Mutating a minibinder against a Staphylococcus epidermidis phage integrase domain

The chemical problem at this site is that greasy and strongly polar groups sit side by side. Exposed aromatic rings offer surface to bury, but they are mixed in with arginines, asparagines, a lysine and a glutamate, which are costly to pull out of water unless they get a partner in return. The target was a phage integrase SAM-like domain-containing protein from Staphylococcus epidermidis (possibly just one domain of it), and the binder was a 63-residue miniprotein. All the structures and binding effects here were computed, and none was measured.

Target sequence: MLLKNESSLASWIDKYLEVYRKDKISNSTYQNELFIKNRILRYFGKVLIKDITPIMYQQFLNWLKEENYARSTANQSRLLLNNVLKKAYMQGAIETNLSTDCMLPYYKPQKNTMVRSK

Starting binder: SYLEAQKKRVSPETYEQYRRQFEKLQRRAERGEKVQAEDLDPLIDPDNPEANRYLSKFLRENQ

The two are predicted to dock like this:
């Protein structure tokens, strides 16, 4: 089944996960990637993949920090979305490879002494 | 509220799944646990922006 040029980001993520991930990774890893999908779509909603711009993608990465996701969690989201957008670019659904220029924002080093131990 | 937003959009079975998960998280917050953003991930419904806004509010109030 082929993804259409006017499909939503949600449909492209679903097909990516079904076609390239479901049969290649453990069930627990697949469940985690479904959580990443939900996280991405909490931000983007029903956006069409062709309407995503580099600025929108950078804003998403900044938003992950603003929502207090850990850097590693934000990076997992970036990597999944990069793979989806790269596939869309290679298949002609978008004209720009959005995965090449966006960066996570700065995160402060974690301090273990901030853990509430009583 | 998050649960009211979900109840009007999803099947009773799906609603019960969200309810159990959300109430478990609420009880953790009531005991004083700081809520991490990652704790919300199982509760996100991409098709329900209203419910998701309640999750963002819940996080801000409990982190």

In the starting model, the binder's third helix lay against target Phe35, Arg39, Tyr69 and Thr73. The following loop ran past target Asn38, Leu41, Arg42 and Lys46, and the binder's tail reached target Asn68. Each variant was made from the best design so far and compared with it. Mutations always refer to the binder.

As far as binding the target went, Asp41Glu was predicted to be severely detrimental. The original aspartate, in the third helix, formed a salt bridge with target Arg39, hydrogen bonded to target Tyr69 and rested against target Phe35. With glutamate, the complex could not be modelled reliably, so there were no new contacts to inspect. The charge was unchanged, which suggests that the extra methylene put the carboxylate in the wrong place for its partners. The starting design was kept.

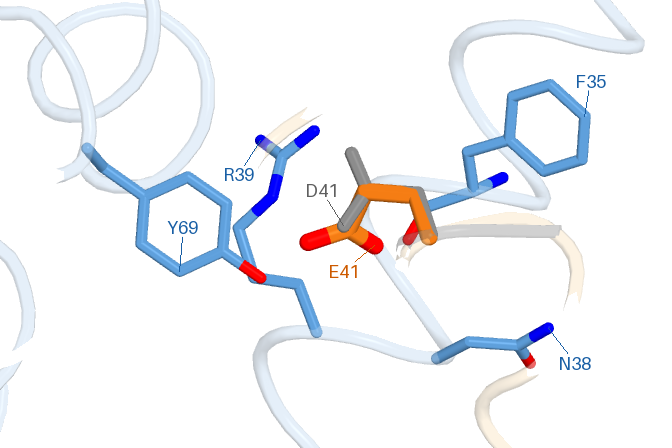
Asp41Glu laid onto the earlier pose near target Phe35, Asn38, Arg39 and Tyr69, with the old side chain gray, the new one orange and target residues blue. The close-ups each come from a single predicted structure, whose polar contacts are dashed; the description keeps to bonds found in a majority of the models.

The Glu38Thr + Ile44Val mutations boosted predicted affinity for the target. In the third helix, Glu38 had touched target Tyr69 and Thr73 and hydrogen bonded to Thr73 and the Ala70 backbone; threonine kept only the Tyr69 contact. In the loop, Val44 lay against target Asn38 and Arg42 as isoleucine had, but without its backbone hydrogen bond to Asn38. Binder Pro46 also lost touch with that asparagine. Meanwhile, binder Asp41 gained a backbone hydrogen bond to target Asn38 and settled against target Arg39. The smaller side chains may have let the helix seat more closely, though this variant could not apportion the credit. Both mutations were carried forward.

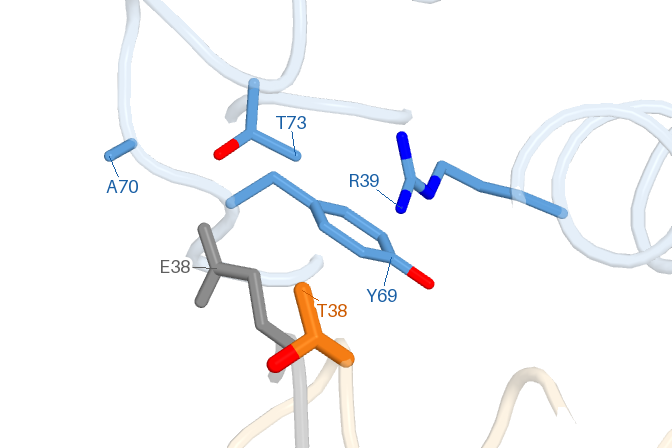
Glu38Thr, shown with target Arg39, Tyr69, Ala70 and Thr73.

When Leu59Tyr was introduced into the binder, modelled binding improved. Leucine, in the fourth helix, had only grazed target Glu67. Tyrosine lay against that residue and hydrogen bonded to its backbone, and elsewhere binder Pro49 came into contact with target Lys46. A ring with a polar tip seems a reasonable match for an exposed, polar edge, although new contacts alone do not establish the cause of a gain. Tyr59 joined Thr38 and Val44 in the best design so far.

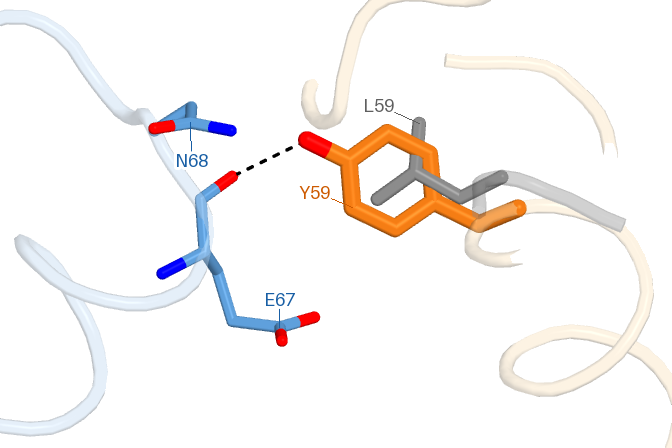
Leu59Tyr beside target Glu67 and Asn68.

The Tyr59Gly variant probably bound about as strongly, going by the prediction. Glycine made no consistent contact with the target, so the interactions with target Glu67 disappeared, as did the one between binder Pro49 and target Lys46. Evidently these were dispensable. The earlier gain may therefore have owed as much to removing leucine as to adding tyrosine. With no advantage to glycine, Tyr59 stayed.

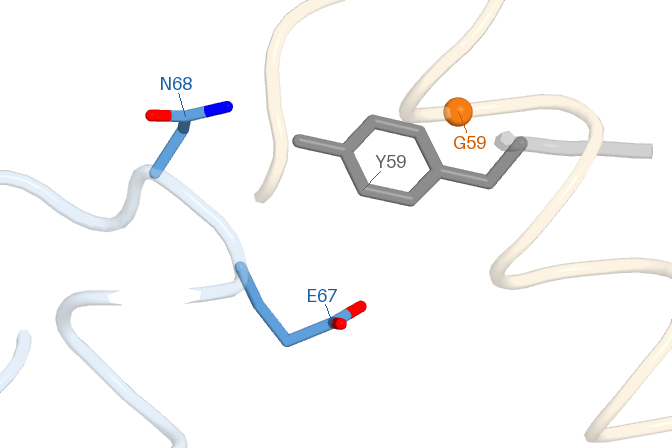
Tyr59Gly beside target Glu67 and Asn68.

Given Pro42Gly + Tyr59Asn, the binder was expected to bind the target far worse. Pro42, in the third helix, had sat against target Phe35, and Tyr59 against target Glu67, but the double mutant had no dependable docked arrangement. Proline offers an aromatic ring a compact nonpolar surface and also restrains the backbone, and glycine does neither. That makes position 42 a plausible suspect, but asparagine at 59 could also have done harm. Neither mutation was kept.

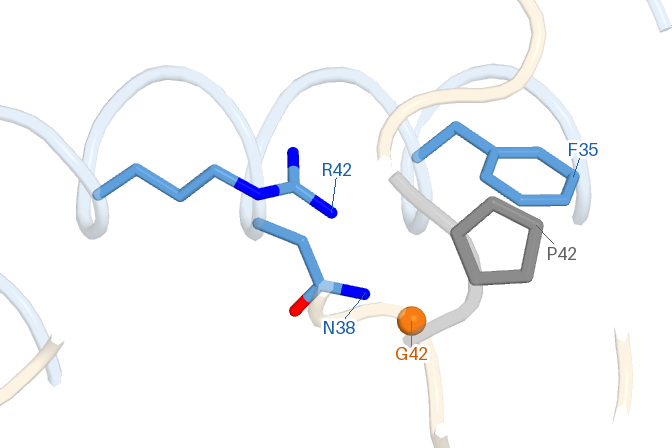
Pro42Gly, shown with target Phe35, Asn38 and Arg42.

The Asp41Ser variant, set against the best design so far, was a much weaker binder in the prediction. In this background the aspartate engaged target Phe35, Arg39 and Tyr69 and, through its backbone, target Asn38. No trustworthy complex emerged with serine. A hydroxyl can hydrogen bond, but serine is shorter and cannot form a salt bridge. Taken with the glutamate result, this suggested that both charge and reach mattered.

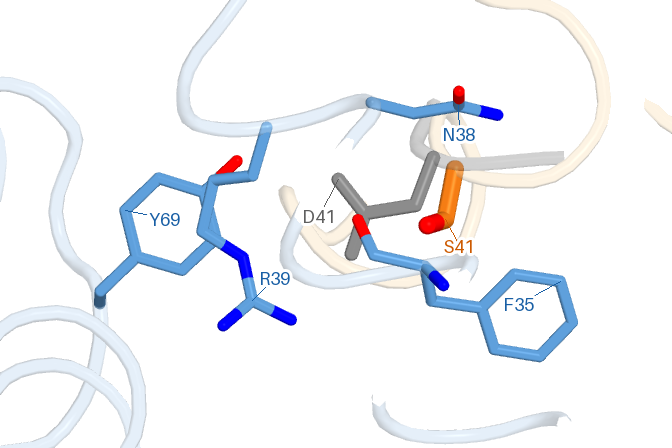
Asp41Ser laid onto the earlier pose, with target Phe35, Asn38, Arg39 and Tyr69.

For predicted binding, Val44Ile was strongly detrimental. This restored the original loop residue, which touched target Asn38 and Arg42 just as valine did. The visible differences lay elsewhere: binder Pro49 left target Lys46, and binder Tyr59 no longer rested against target Glu67. Since Tyr59Gly had shed those contacts harmlessly, they do not explain the drop. Perhaps the additional carbon shifted how the whole binder sat. Whatever the cause, this single mutation showed a clear preference for valine in this background, and Val44 remained.

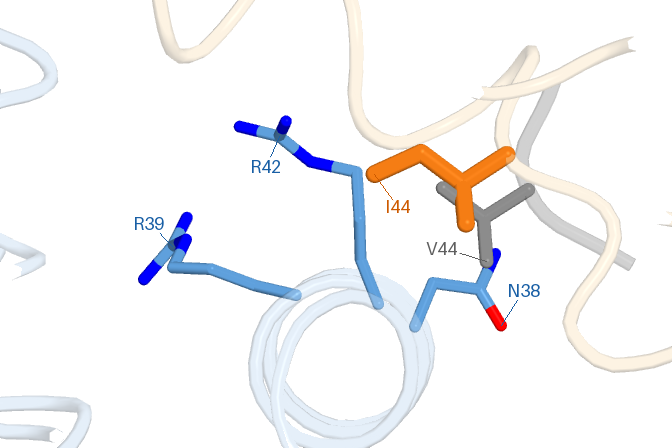
Val44Ile beside target Asn38, Arg39 and Arg42.

The Asp41Val mutation badly compromised computed affinity for the target. The models gave no settled position for the binder. Valine is close to aspartate in size and might in principle have suited the ring of target Phe35, but it offers no polar partner to target Arg39 or Tyr69. Its branching next to the backbone is also unfavorable in a helix. Approximate size apparently could not substitute for the carboxylate.

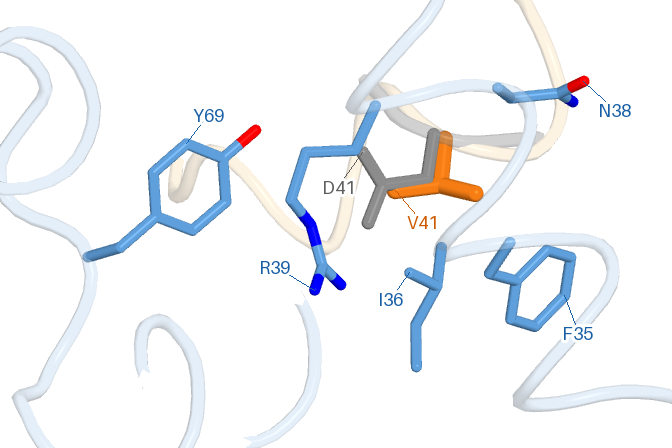
Asp41Val laid onto the earlier pose, among target Phe35, Ile36, Asn38, Arg39 and Tyr69.

With Asp41Arg + Pro42Ser introduced, binding was predicted to weaken sharply. Again the complex was too uncertain to read contacts from. In the earlier pose, arginine would bring a long, positive side chain up to target Arg39, replacing attraction with repulsion, while serine would remove the proline ring from target Phe35. The other substitutions at 41 suggest that losing aspartate was enough, so this variant said little about serine at 42.

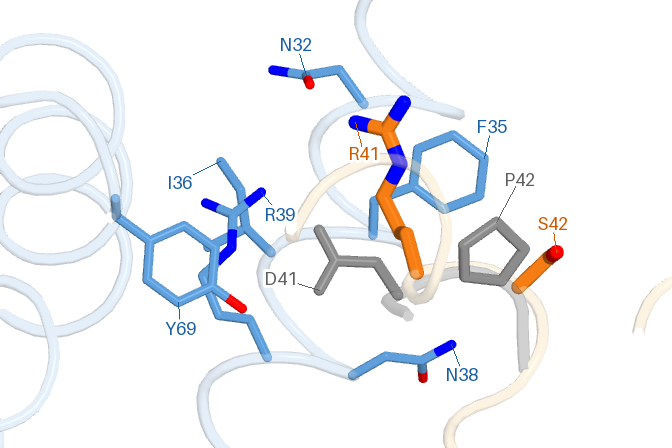
Asp41Arg + Pro42Ser laid onto the earlier pose, near target Phe35, Asn38, Arg39 and Tyr69.

The Leu40Ile + Val44Arg variant probably bound far less strongly, according to the modelling. Leu40 in the third helix and Val44 in the loop had both lain against target Arg42, with valine also touching target Asn38. The mutant yielded no credible binding geometry. An arginine's long stem makes a useful surface for nonpolar neighbors, whereas another arginine would be bulky and similarly charged. Isoleucine also changed the branching at 40, and the two effects could not be separated.

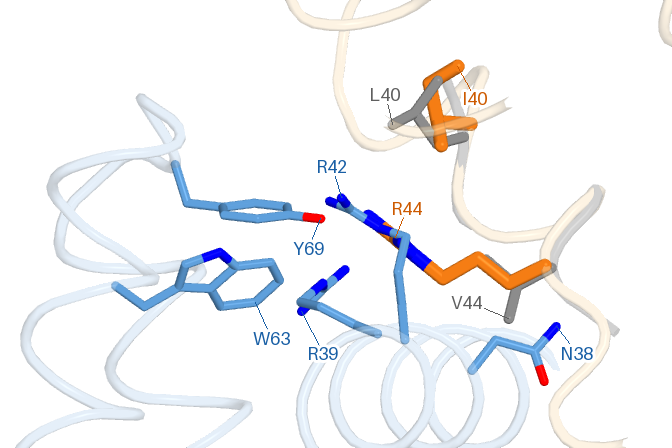
Leu40Ile + Val44Arg laid onto the earlier pose, with target Asn38, Arg39, Arg42, Trp63 and Tyr69.

Given Leu40Val alone, the binder was likewise expected to bind much worse. Leucine had made solid contact with target Arg42, and valine hardly reached it. The simplest inference is that leucine's length was needed to cover the arginine, though valine's poorer fit in a helix may have contributed. Trimming a carbon had suited position 44, but the same move did not suit this nearby position. Leu40 was retained.

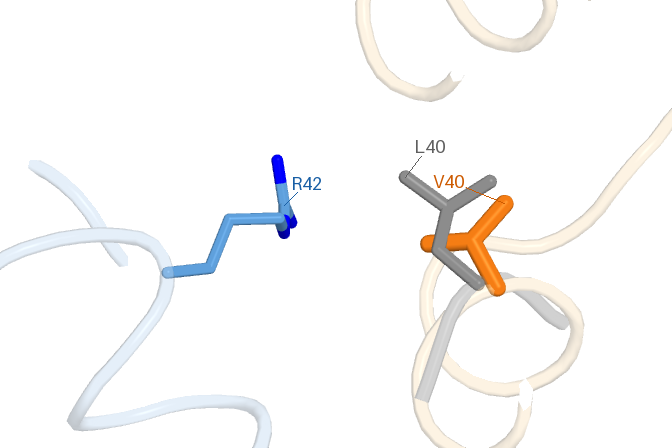
Leu40Val beside target Arg42.

Compared with the best design so far, the Gln63Asn variant was a weaker predicted binder. This C-terminal residue only brushed target Asn68, whether it was glutamine or the shorter asparagine. Binder Tyr59 even gained a hydrogen bond to target Asn68. The contacts do not account for the loss, and glutamine stayed.

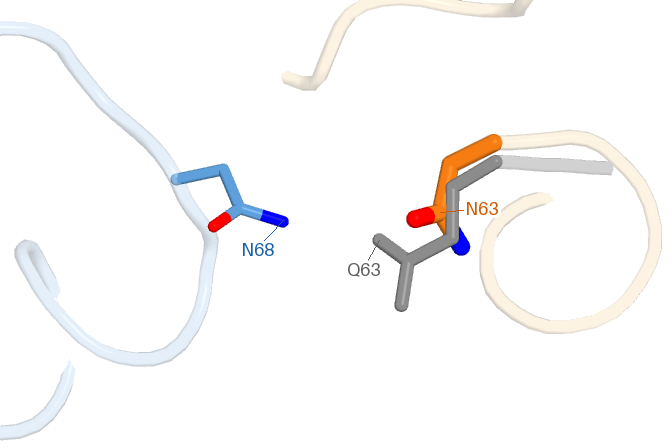
Gln63Asn beside target Asn68.

As far as modelled binding went, Ser56Ala was highly detrimental. Serine, in the fourth helix, had hydrogen bonded to target Arg42, while alanine had no lasting contact with the target. Binder Pro49 and Tyr59 also stopped resting against target Lys46 and Glu67, respectively. Alanine is comfortable in helices and differs only by the missing hydroxyl, so the lost hydrogen bond is the likely cause. An arginine partly covered by Leu40 and Val44 may particularly need a polar partner.

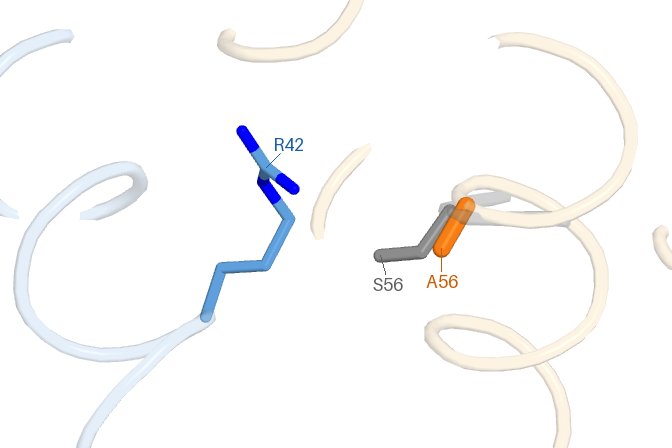
Ser56Ala beside target Arg42.

The Tyr59His mutation reduced predicted affinity for the target. Histidine made only glancing contact with target Glu67 and lacked the hydrogen bond to its backbone, and binder Pro49 lost target Lys46. Glycine had given up all of this without a penalty, so the missing contacts are an insufficient explanation. Histidine may have carried a cost of its own, such as a polar ring left without a partner. Tyrosine was kept.

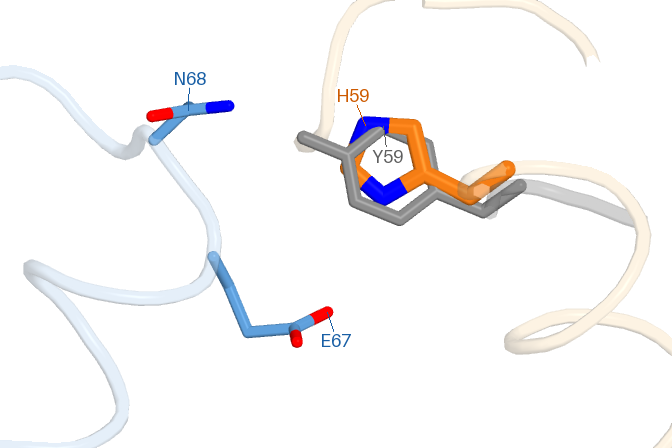
Tyr59His beside target Glu67 and Asn68.

When Ala37Met + Asp47Trp went into the binder, computed binding weakened greatly. Ala37, in the third helix, had fitted against target Tyr69 and hydrogen bonded to it through its backbone. Asp47, in the loop, had been in marginal contact with target Lys46. The mutant could not be placed on the target with any certainty. Methionine may have crowded the tyrosine, while tryptophan added bulk and removed a negative charge near the lysine. Either could have been responsible.

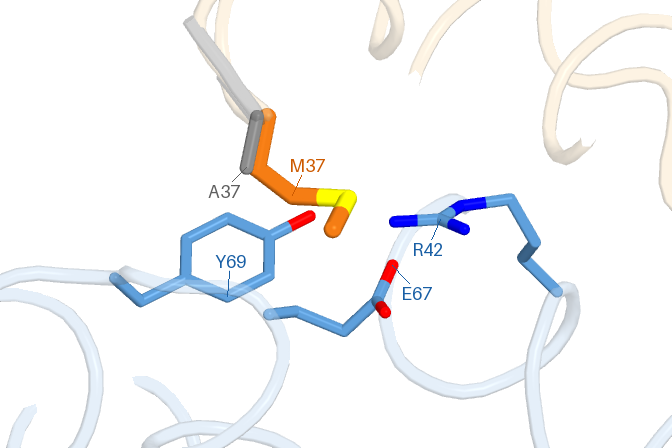
Ala37Met laid onto the earlier pose, with target Arg42, Glu67 and Tyr69.

The Val44Ile + Tyr59Leu variant probably bound much less strongly, judging from the models. It restored two starting residues while keeping Thr38. Ile44 still touched target Asn38 and Arg42, Leu59 scarcely met target Glu67, and binder Pro49 parted from target Lys46. The result agreed with the single mutations at both positions and suggested that Thr38 by itself did not deliver the earlier improvement. Neither reversion was kept.

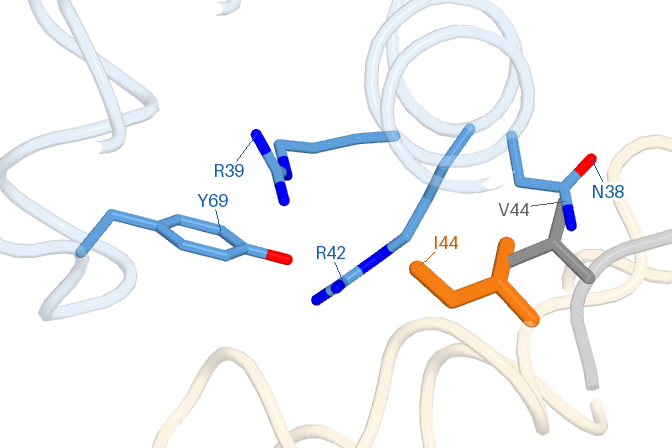
Val44Ile beside target Asn38, Arg39, Arg42 and Tyr69.

The best design overall was Glu38Thr + Ile44Val + Leu59Tyr. It was predicted to bind far better than the starting design, and its interface was modelled with confidence.

Final binder: SYLEAQKKRVSPETYEQYRRQFEKLQRRAERGEKVQATDLDPLVDPDNPEANRYLSKFYRENQ

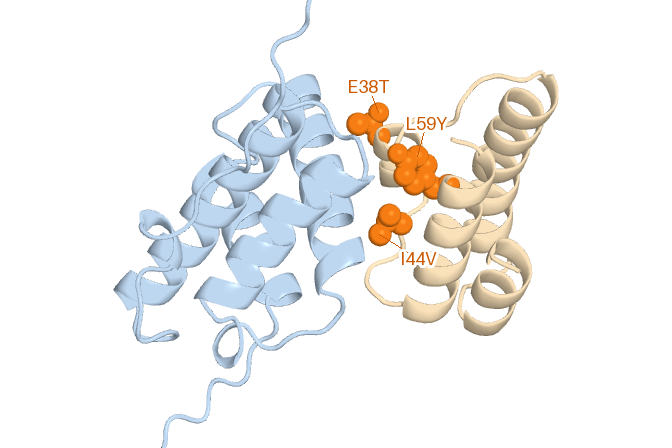
The final complex, with the target pale blue, the binder pale orange and the side chains that differ from the start as orange spheres.

For this target, the predictions favored an aspartate at binder position 41, meeting target Arg39 and Tyr69 beside Phe35; longer, uncharged and nonpolar replacements all fared badly. Around target Arg42, they favored a full-length leucine at 40, a compact valine at 44 and a serine hydroxyl at 56. Ala37 and Thr38 against target Tyr69, and Pro42 against target Phe35, completed the main interface, although none was mutated alone. At the edge, tyrosine or glycine at 59 was preferred to leucine or histidine, and glutamine at 63 to asparagine. The models argued against added bulk at 44, a shorter side chain at 40, loss of the hydroxyl at 56 and, more tentatively, positive charge facing the target's arginines. Even conservative swaps at the center of this site brought large predicted losses, so side-chain length and shape deserve as much attention as chemical class.